Engineer: The target is an Rrf2 family protein from Bacillota.

Target sequence: MSYSGATFQGASILVFIHFKSEEEKYDFLSAKVISEMLNIPTPTVVKILGKLKKAGLIVTKEGARGGNHLARPINEMTLYDVFHAVEQGTELFRTYRTFNMDFDNLDAMVEKGISSLKRAEKAMEEELASVRISDLID

Starting minibinder sequence: PPYRFSREEDRAMIMKFLEEFAVAEGLTGDTAYREGVARFRRWMEANPAPTAAETIDAWIRAAREAGYDDPEDFETFADFARDEAGQQ

Structure prediction before any mutation:
């Protein structure tokens, strides 16, 4: 199973909320408005917003002047924060430990393969953590 | 007092969400999901002014009775319904 478009869409949503929060006139930032402006299906937006909220990247406020707001400035958020929020539970590399063979070094070969893939995944995560959401609009 | 989904456009919006969700999540061929939506539509027709809470409970019940049980999807619908009621 590969990663979805949700990291890019989540970052796009955060940037959009940032720009809208600097506008004087628009008080309520709904999933419907985000969906229309970013051309993302409304249910997809609602799902991503829910994940961003659970991760503490956005808050929702009630009432006519409520809607979706940043929990903190986008210069305090990274692409990793978005990725972790929306891809939680997704594996980059599936690995397997049970085989029907009897080699002397099988366990060592399996562990070397698994650890090598985990290092690659960590390297990707470190690259995402090096990019602030604010870097995307500078 | 809690907003009630009493208008034709309120009900159409709620049903549209479930239809779009099916497309976005690859559920258009899922028999349990489709049956859940059909059960929920009948409930909506019989209940002309539900609150968000009543609507959420009704969807979850209809879906589970039809054999569709996905708590994350239920949470997404609940977020949607509460947000729409909160705009009023």
């Amino acid at each position: 199973m590969s990663y979805s478009g949700a990291t890019f869409q989540g970052a796009s949503i955060l940037v959009f909320i940032h720009f809208k929060s600097e506008e004087e006139k628009y008080d309520f930032l709904s999933a419907k408005v985000i969906s229309e402006m970013l051309n993302i299906p409304t249910p997809t937006v609602v799902k991503i917003l829910g994940k961003l909220k659970k991760a503490g990247l956005i808050v929702t406020k009630e009432g006519a002047r409520g809607g979706n707001h940043l929990a903190r400035p986008i210069n305090e958020m990274t692409l990793y924060d978005v990725f972790h929020a929306v891809e939680q539970g997704t594996e980059l590399f599936r690995t397997y430990r049970t085989f029907n063979m009897d080699f002397d070094n099988l366990d060592a070969m399996v562990e070397k393969g698994i650890s090598s893939l985990k290092r690659a995944e960590k390297a990707m995560e470190e690259e995402l953590a090096s990019v602030r959401i604010s870097d995307l609009i500078d | 007092p809690p907003y009630r989904f009493s208008r034709e456009e309120d009900r159409a919006m709620i049903m549209k969400f479930l239809e779009e969700f099916a497309v976005a999540e690859g559920l258009t061929g899922d028999t349990a999901y489709r049956e859940g939506v059909a059960r929920f539509r009948r409930w909506m027709e019989a209940n002309p002014a539900p609150t968000a809470a009543e609507t959420i409970d009704a969807w979850i019940r209809a879906a589970r009775e039809a054999g569709y049980d996905d708590p994350e999807d239920f949470e997404t619908f609940a977020d949607f319904a509460r947000d729409e009621a909160g705009q009023q």

Analyst: All structures and binding outcomes here are computed predictions, not measurements.

Engineer: What does Thr76Asp, in the binder's fourth helix, do?

Analyst: It is predicted to impair binding. Threonine rests against the target's Val46 and Lys47. Aspartate forms a salt bridge with Lys47 but leaves Val46, and that nonpolar contact may matter more than the new bridge and the contacts gained elsewhere.

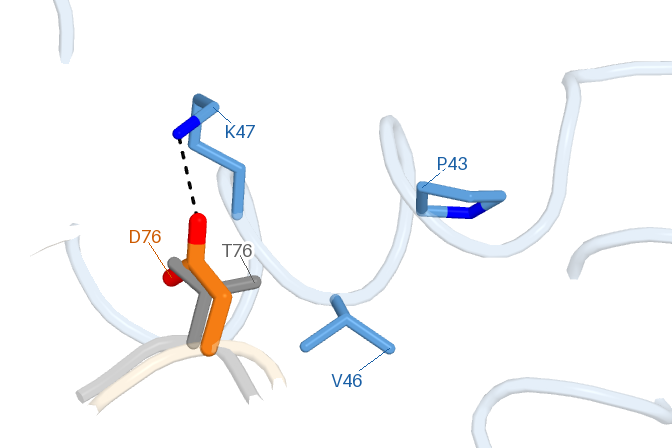
Thr76Asp, with the old side chain gray, the new one orange and target Pro43, Val46 and Lys47 blue. In every panel, a dashed line is a polar contact in that particular model; the text follows the consensus of the predictions, so the two can differ.

Engineer: And Thr76Val?

Analyst: This mutation is predicted to be tolerated, with no clear gain, so the start remains the parent. Valine resembles threonine in shape and keeps both target contacts, suggesting that the hydroxyl is dispensable.

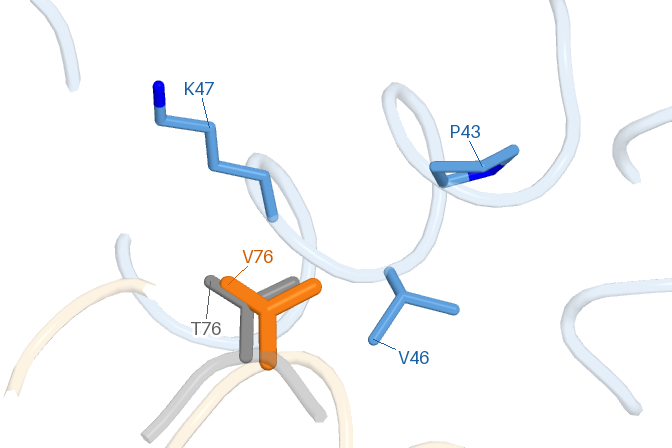
Thr76Val beside target Pro43, Val46 and Lys47.

Engineer: What about Thr76Trp?

Analyst: It is predicted to be severely damaging. Where threonine meets target Val46 and Lys47, the indole may be too bulky, though the variant has no reliable bound arrangement to inspect.

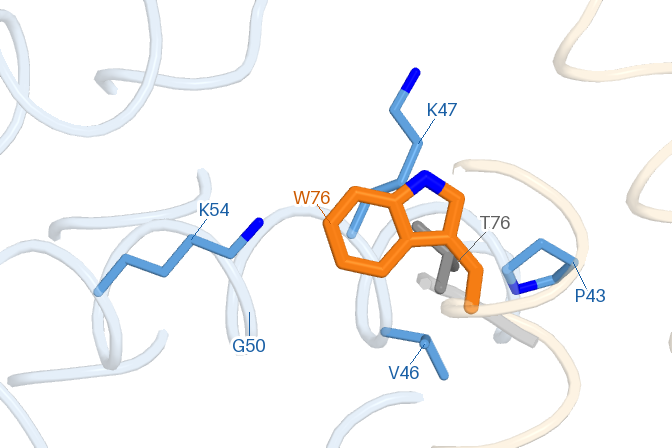
Thr76Trp with target Pro43, Val46, Lys47, Gly50 and Lys54.

Engineer: How does Asp79Ile fare, one turn along that helix?

Analyst: Binding is predicted to suffer. Aspartate only grazes target Val46 and Gly50, whereas isoleucine settles against Val46, and binder Glu84 gains a salt bridge to target Lys32. These contacts don't explain the decline.

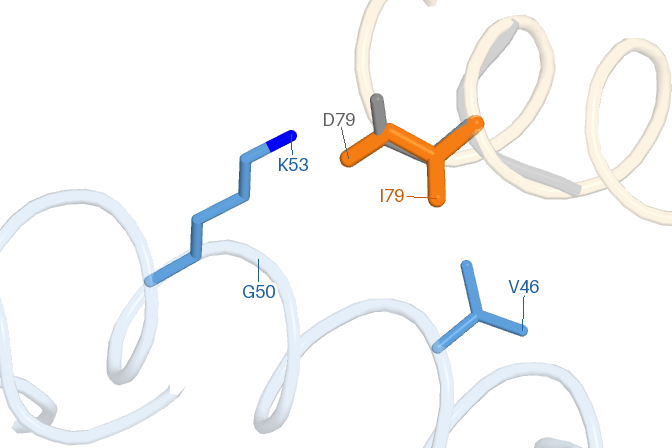
Asp79Ile near target Val46, Gly50 and Lys53.

Engineer: What happens with Phe21Gln, in the binder's first helix?

Analyst: It is predicted to impair binding greatly. Phenylalanine lies against target Pro43, and with glutamine the binder cannot be placed confidently. Aromatic rings pair well with proline, and a polar amide is probably a poor substitute.

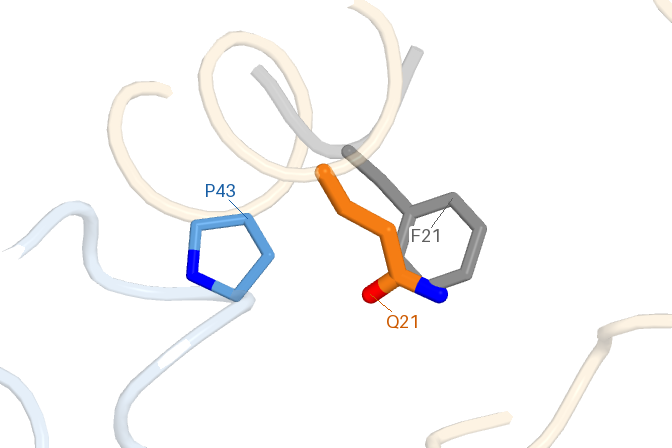
Phe21Gln laid onto the parent's pose, beside target Pro43.

Engineer: And Met13Tyr, in the same helix?

Analyst: This is predicted to improve binding, and the variant becomes the parent. Methionine has no consistent target contact, while tyrosine just reaches the target's Lys32 and Thr42. It may extend the interface, although such light contacts are thin evidence.

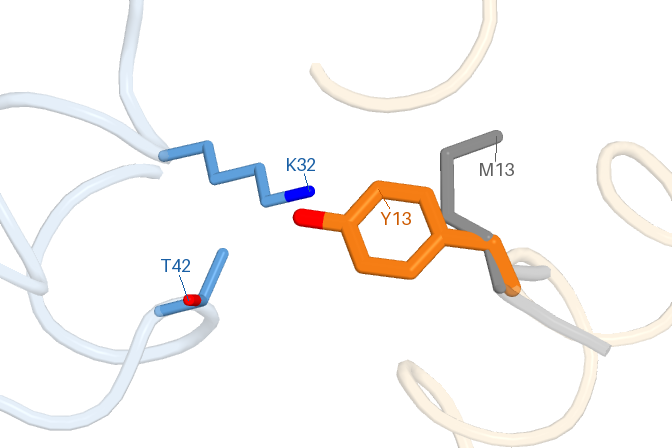
Met13Tyr with target Lys32 and Thr42.

Engineer: With Tyr13 in the binder, what does Thr76Tyr do?

Analyst: It is predicted to be damaging. Tyrosine keeps target Lys47 but loses Val46, and binder Glu72 loses its salt bridge to target Lys51. Contacts appear farther along the helix, but the ring probably fits this spot poorly.

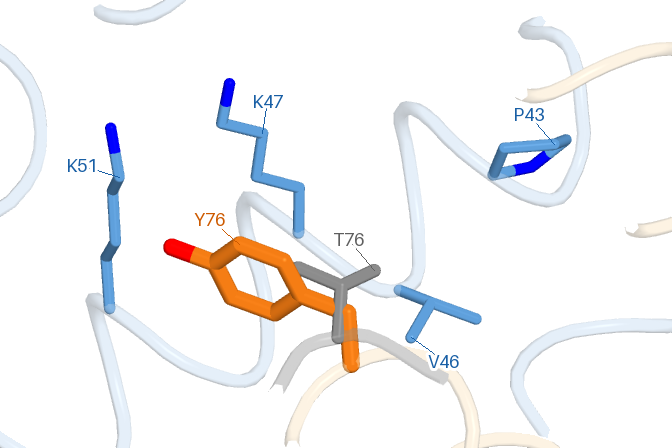
Thr76Tyr among target Pro43, Val46, Lys47 and Lys51.

Engineer: What about Glu20Ile, in the first helix?

Analyst: A large loss of binding is predicted. Glutamate sits against target Pro43, while the isoleucine variant has no dependable placement. The site may need glutamate's flexibility or charge, but the cause is uncertain.

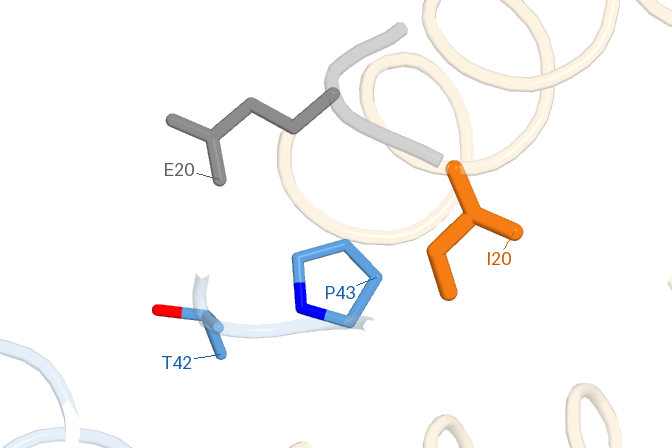
Glu20Ile laid onto the parent's pose, near target Thr42 and Pro43.

Engineer: How does the round with Pro71Ala go?

Analyst: The mutation is predicted to be tolerated, without benefit, and is not kept. Neither residue at this fourth-helix position steadily touches the target, which probably explains the indifference.

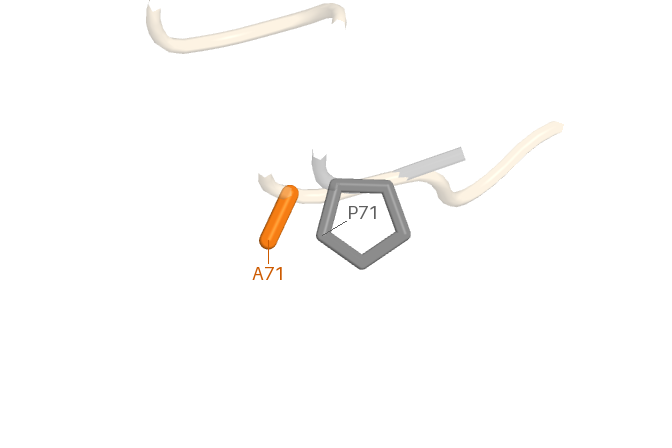
Pro71Ala, with no target residue close enough to draw.

Engineer: And Gly86Lys, near that helix's end?

Analyst: Predicted binding is essentially unchanged, so the parent stays. Glycine makes no lasting contact, and lysine only brushes target Glu62, apparently too lightly for their opposite charges to help.

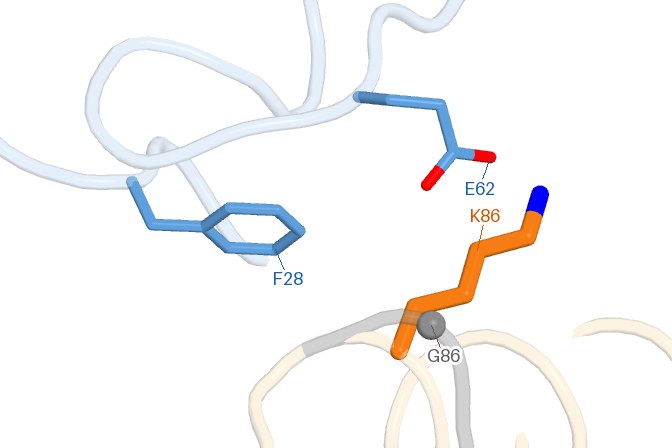
Gly86Lys with target Phe28 and Glu62.

Engineer: What does Glu20Trp do?

Analyst: It is predicted to be highly damaging. Tryptophan retains glutamate's contact with target Pro43 and adds Thr42, so the contacts don't account for it. Both replacements here remove a charged, flexible side chain, which may be the shared cost.

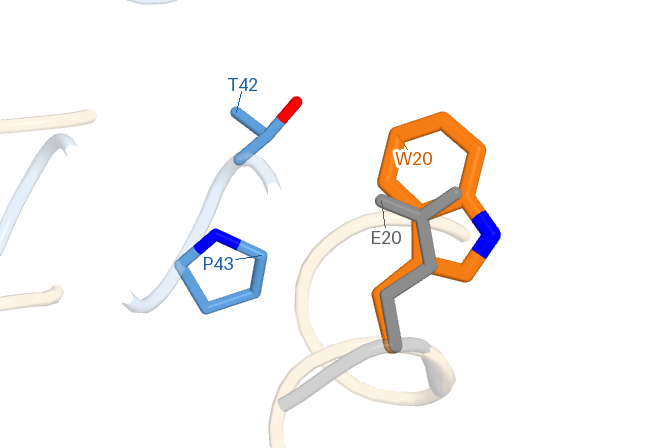
Glu20Trp beside target Thr42 and Pro43.

Engineer: And Glu25Ile, farther along the first helix?

Analyst: That is predicted to impair binding. Glutamate forms a salt bridge with target Lys47, which isoleucine only skims. Losing the charge pair is the likely cause, even though binder Phe80 gains contact with target Thr42.

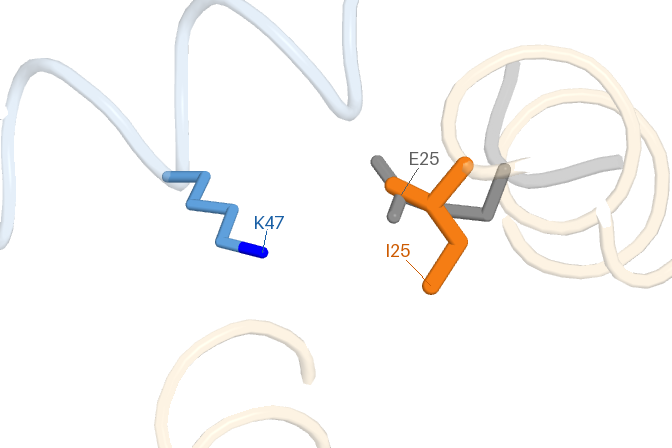
Glu25Ile next to target Lys47.

Engineer: What happens with Gln87Ser, at the end of the fourth helix?

Analyst: It is predicted to improve binding greatly, and joins Tyr13 in the new parent. Both side chains lie against target Phe28, but elsewhere binder Phe80 gains target Thr42, and binder Asp83 meets target Ser30 and hydrogen-bonds to the backbone of Ala31. Binder Glu72 loses its bridge to target Lys51. The smaller serine may let this end of the helix sit closer.

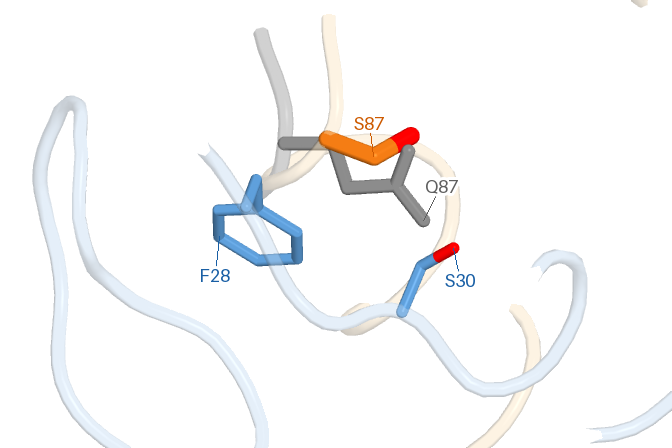
Gln87Ser with target Phe28 and Ser30.

Engineer: On that parent, how does Asp83Ala fare?

Analyst: It is predicted to be damaging. Aspartate nestles against target Ser30 and Ala31, hydrogen-bonding to the Ala31 backbone and to target Asn68, and alanine does none of this. Binder Tyr13 and Phe80 also lose their packing against target Lys32 and Thr42, respectively, suggesting that aspartate anchors the region.

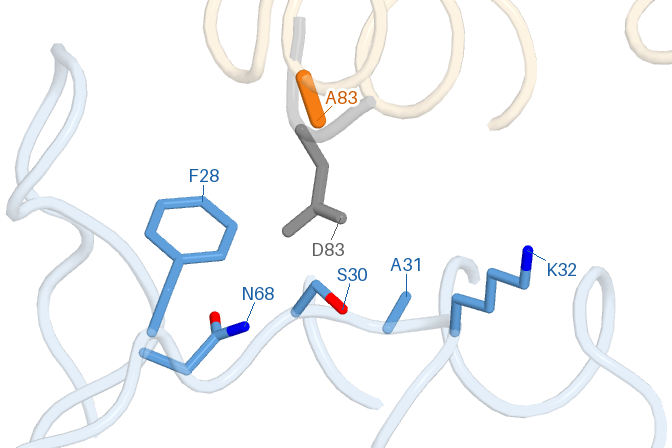
Asp83Ala among target Phe28, Ser30, Ala31, Lys32 and Asn68.

Engineer: What about Phe21Met?

Analyst: Binding is predicted to be sharply impaired. Methionine still contacts target Pro43, so the contacts alone give no reason. Taken with the glutamine result, this suggests a need for phenylalanine's flat ring beyond simple hydrophobicity.

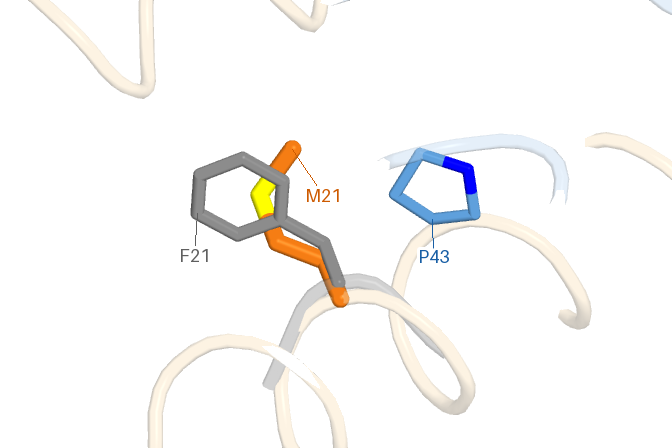
Phe21Met beside target Pro43.

Engineer: And Glu75Ala, in the fourth helix?

Analyst: The prediction is for impaired binding. Glutamate pairs with target Lys54, whereas alanine has no stable target contact, so that salt bridge probably contributes.

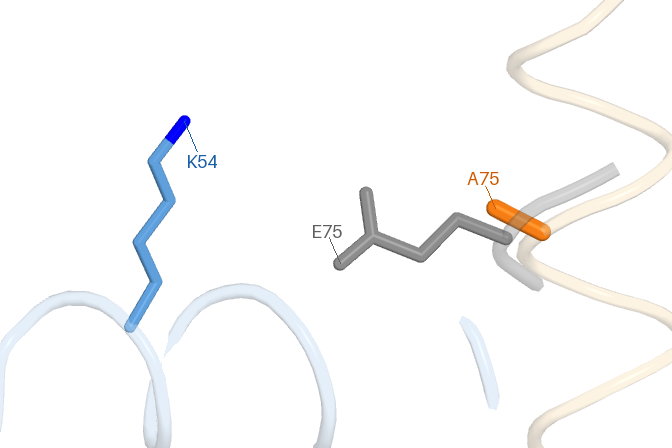
Glu75Ala near target Lys54.

Engineer: How does the round with Asp83Glu turn out?

Analyst: It is predicted to impair binding. Glutamate keeps the contacts with target Ser30 and Ala31, including the backbone hydrogen bond, but loses the bond to Asn68. Binder Tyr13 and Phe80 lose the same packing as with alanine. Since the charge is unchanged, the extra length probably spoils the geometry.

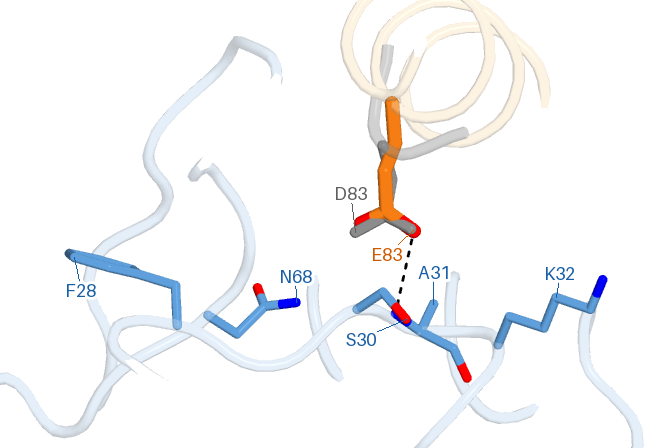
Asp83Glu with target Phe28, Ser30, Ala31, Lys32 and Asn68.

Engineer: What does Thr76Gln do?

Analyst: Severe damage to binding is predicted. Glutamine touches target Lys47 but gives up Val46, as aspartate and tyrosine do. Only valine matches threonine here, pointing to a need for a compact side chain branched close to the backbone.

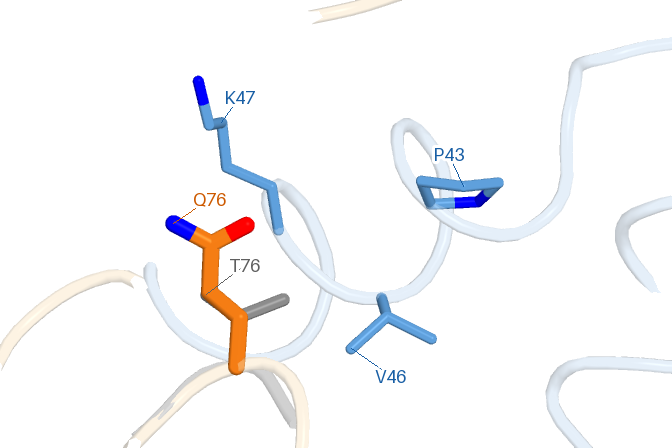
Thr76Gln beside target Pro43, Val46 and Lys47.

Engineer: And Asp83Gln?

Analyst: It is predicted to be very damaging. Glutamine loses both hydrogen bonds and merely grazes target Ala31. Binder Tyr13, Phe80 and Ser87 lose their packing against target Lys32, Thr42 and Phe28, respectively. A new backbone hydrogen bond between binder Gly86 and target Ala64 apparently cannot compensate, nor can the restored bridge from binder Glu72 to target Lys51.

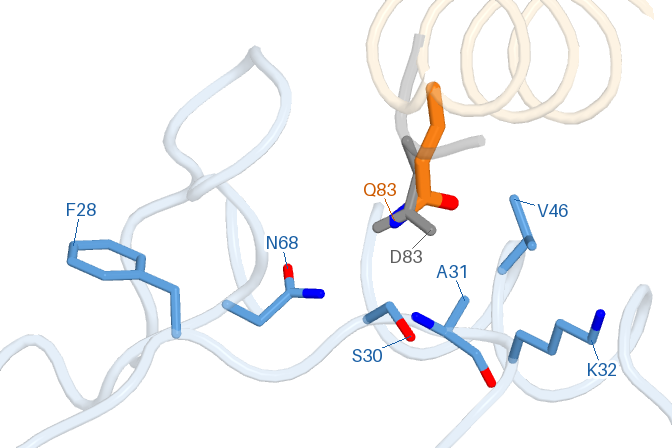
Asp83Gln among target Phe28, Ser30, Ala31, Lys32, Val46 and Asn68.

Engineer: Which design ranks best overall?

Analyst: The one carrying Met13Tyr and Gln87Ser. It is predicted to bind far better than the start, and its interface is modelled with confidence.

Its sequence is: PPYRFSREEDRAYIMKFLEEFAVAEGLTGDTAYREGVARFRRWMEANPAPTAAETIDAWIRAAREAGYDDPEDFETFADFARDEAGSQ

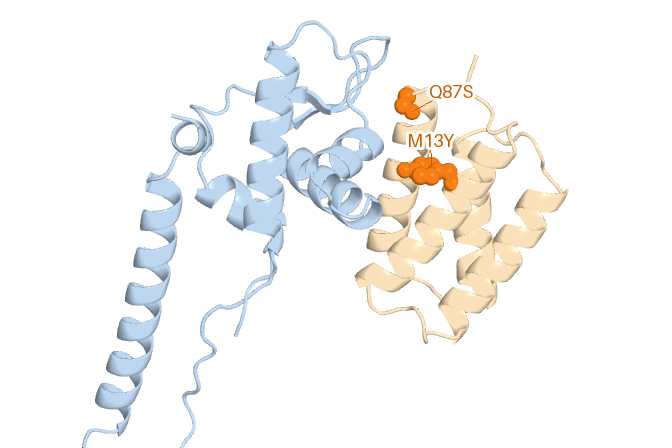
The final complex, with the target pale blue, the binder pale orange and the Met13Tyr and Gln87Ser side chains as orange spheres.

Engineer: What does this target want from a binder?

Analyst: The predictions favor closely fitted packing over the target's helical patch of Thr42, Pro43 and Val46. Binder Phe17, Phe21 and Phe80 cover it with aromatic rings, though only Phe21 is tested by mutation. Beside them, the binder does best with glutamate at position 20 and threonine or valine at 76.

Around that patch, they favor salt bridges from binder Glu25 and Glu75 to target Lys47 and Lys54. Binder Glu84 also pairs with target Lys32, while the bridge from binder Glu72 appears dispensable. Tyrosine is preferred at binder position 13, against target Lys32, and serine at 87, against the target's loop residue Phe28. Binder position 83 favors aspartate, which reaches both the target's Ala31 backbone and Asn68.

The predictions argue against long, bulky or acidic residues at binder position 76, large hydrophobic ones at 20, isoleucine at 79, removing the ring at 21, and shortening or lengthening Asp83. Extra contacts alone do not ensure better predicted binding.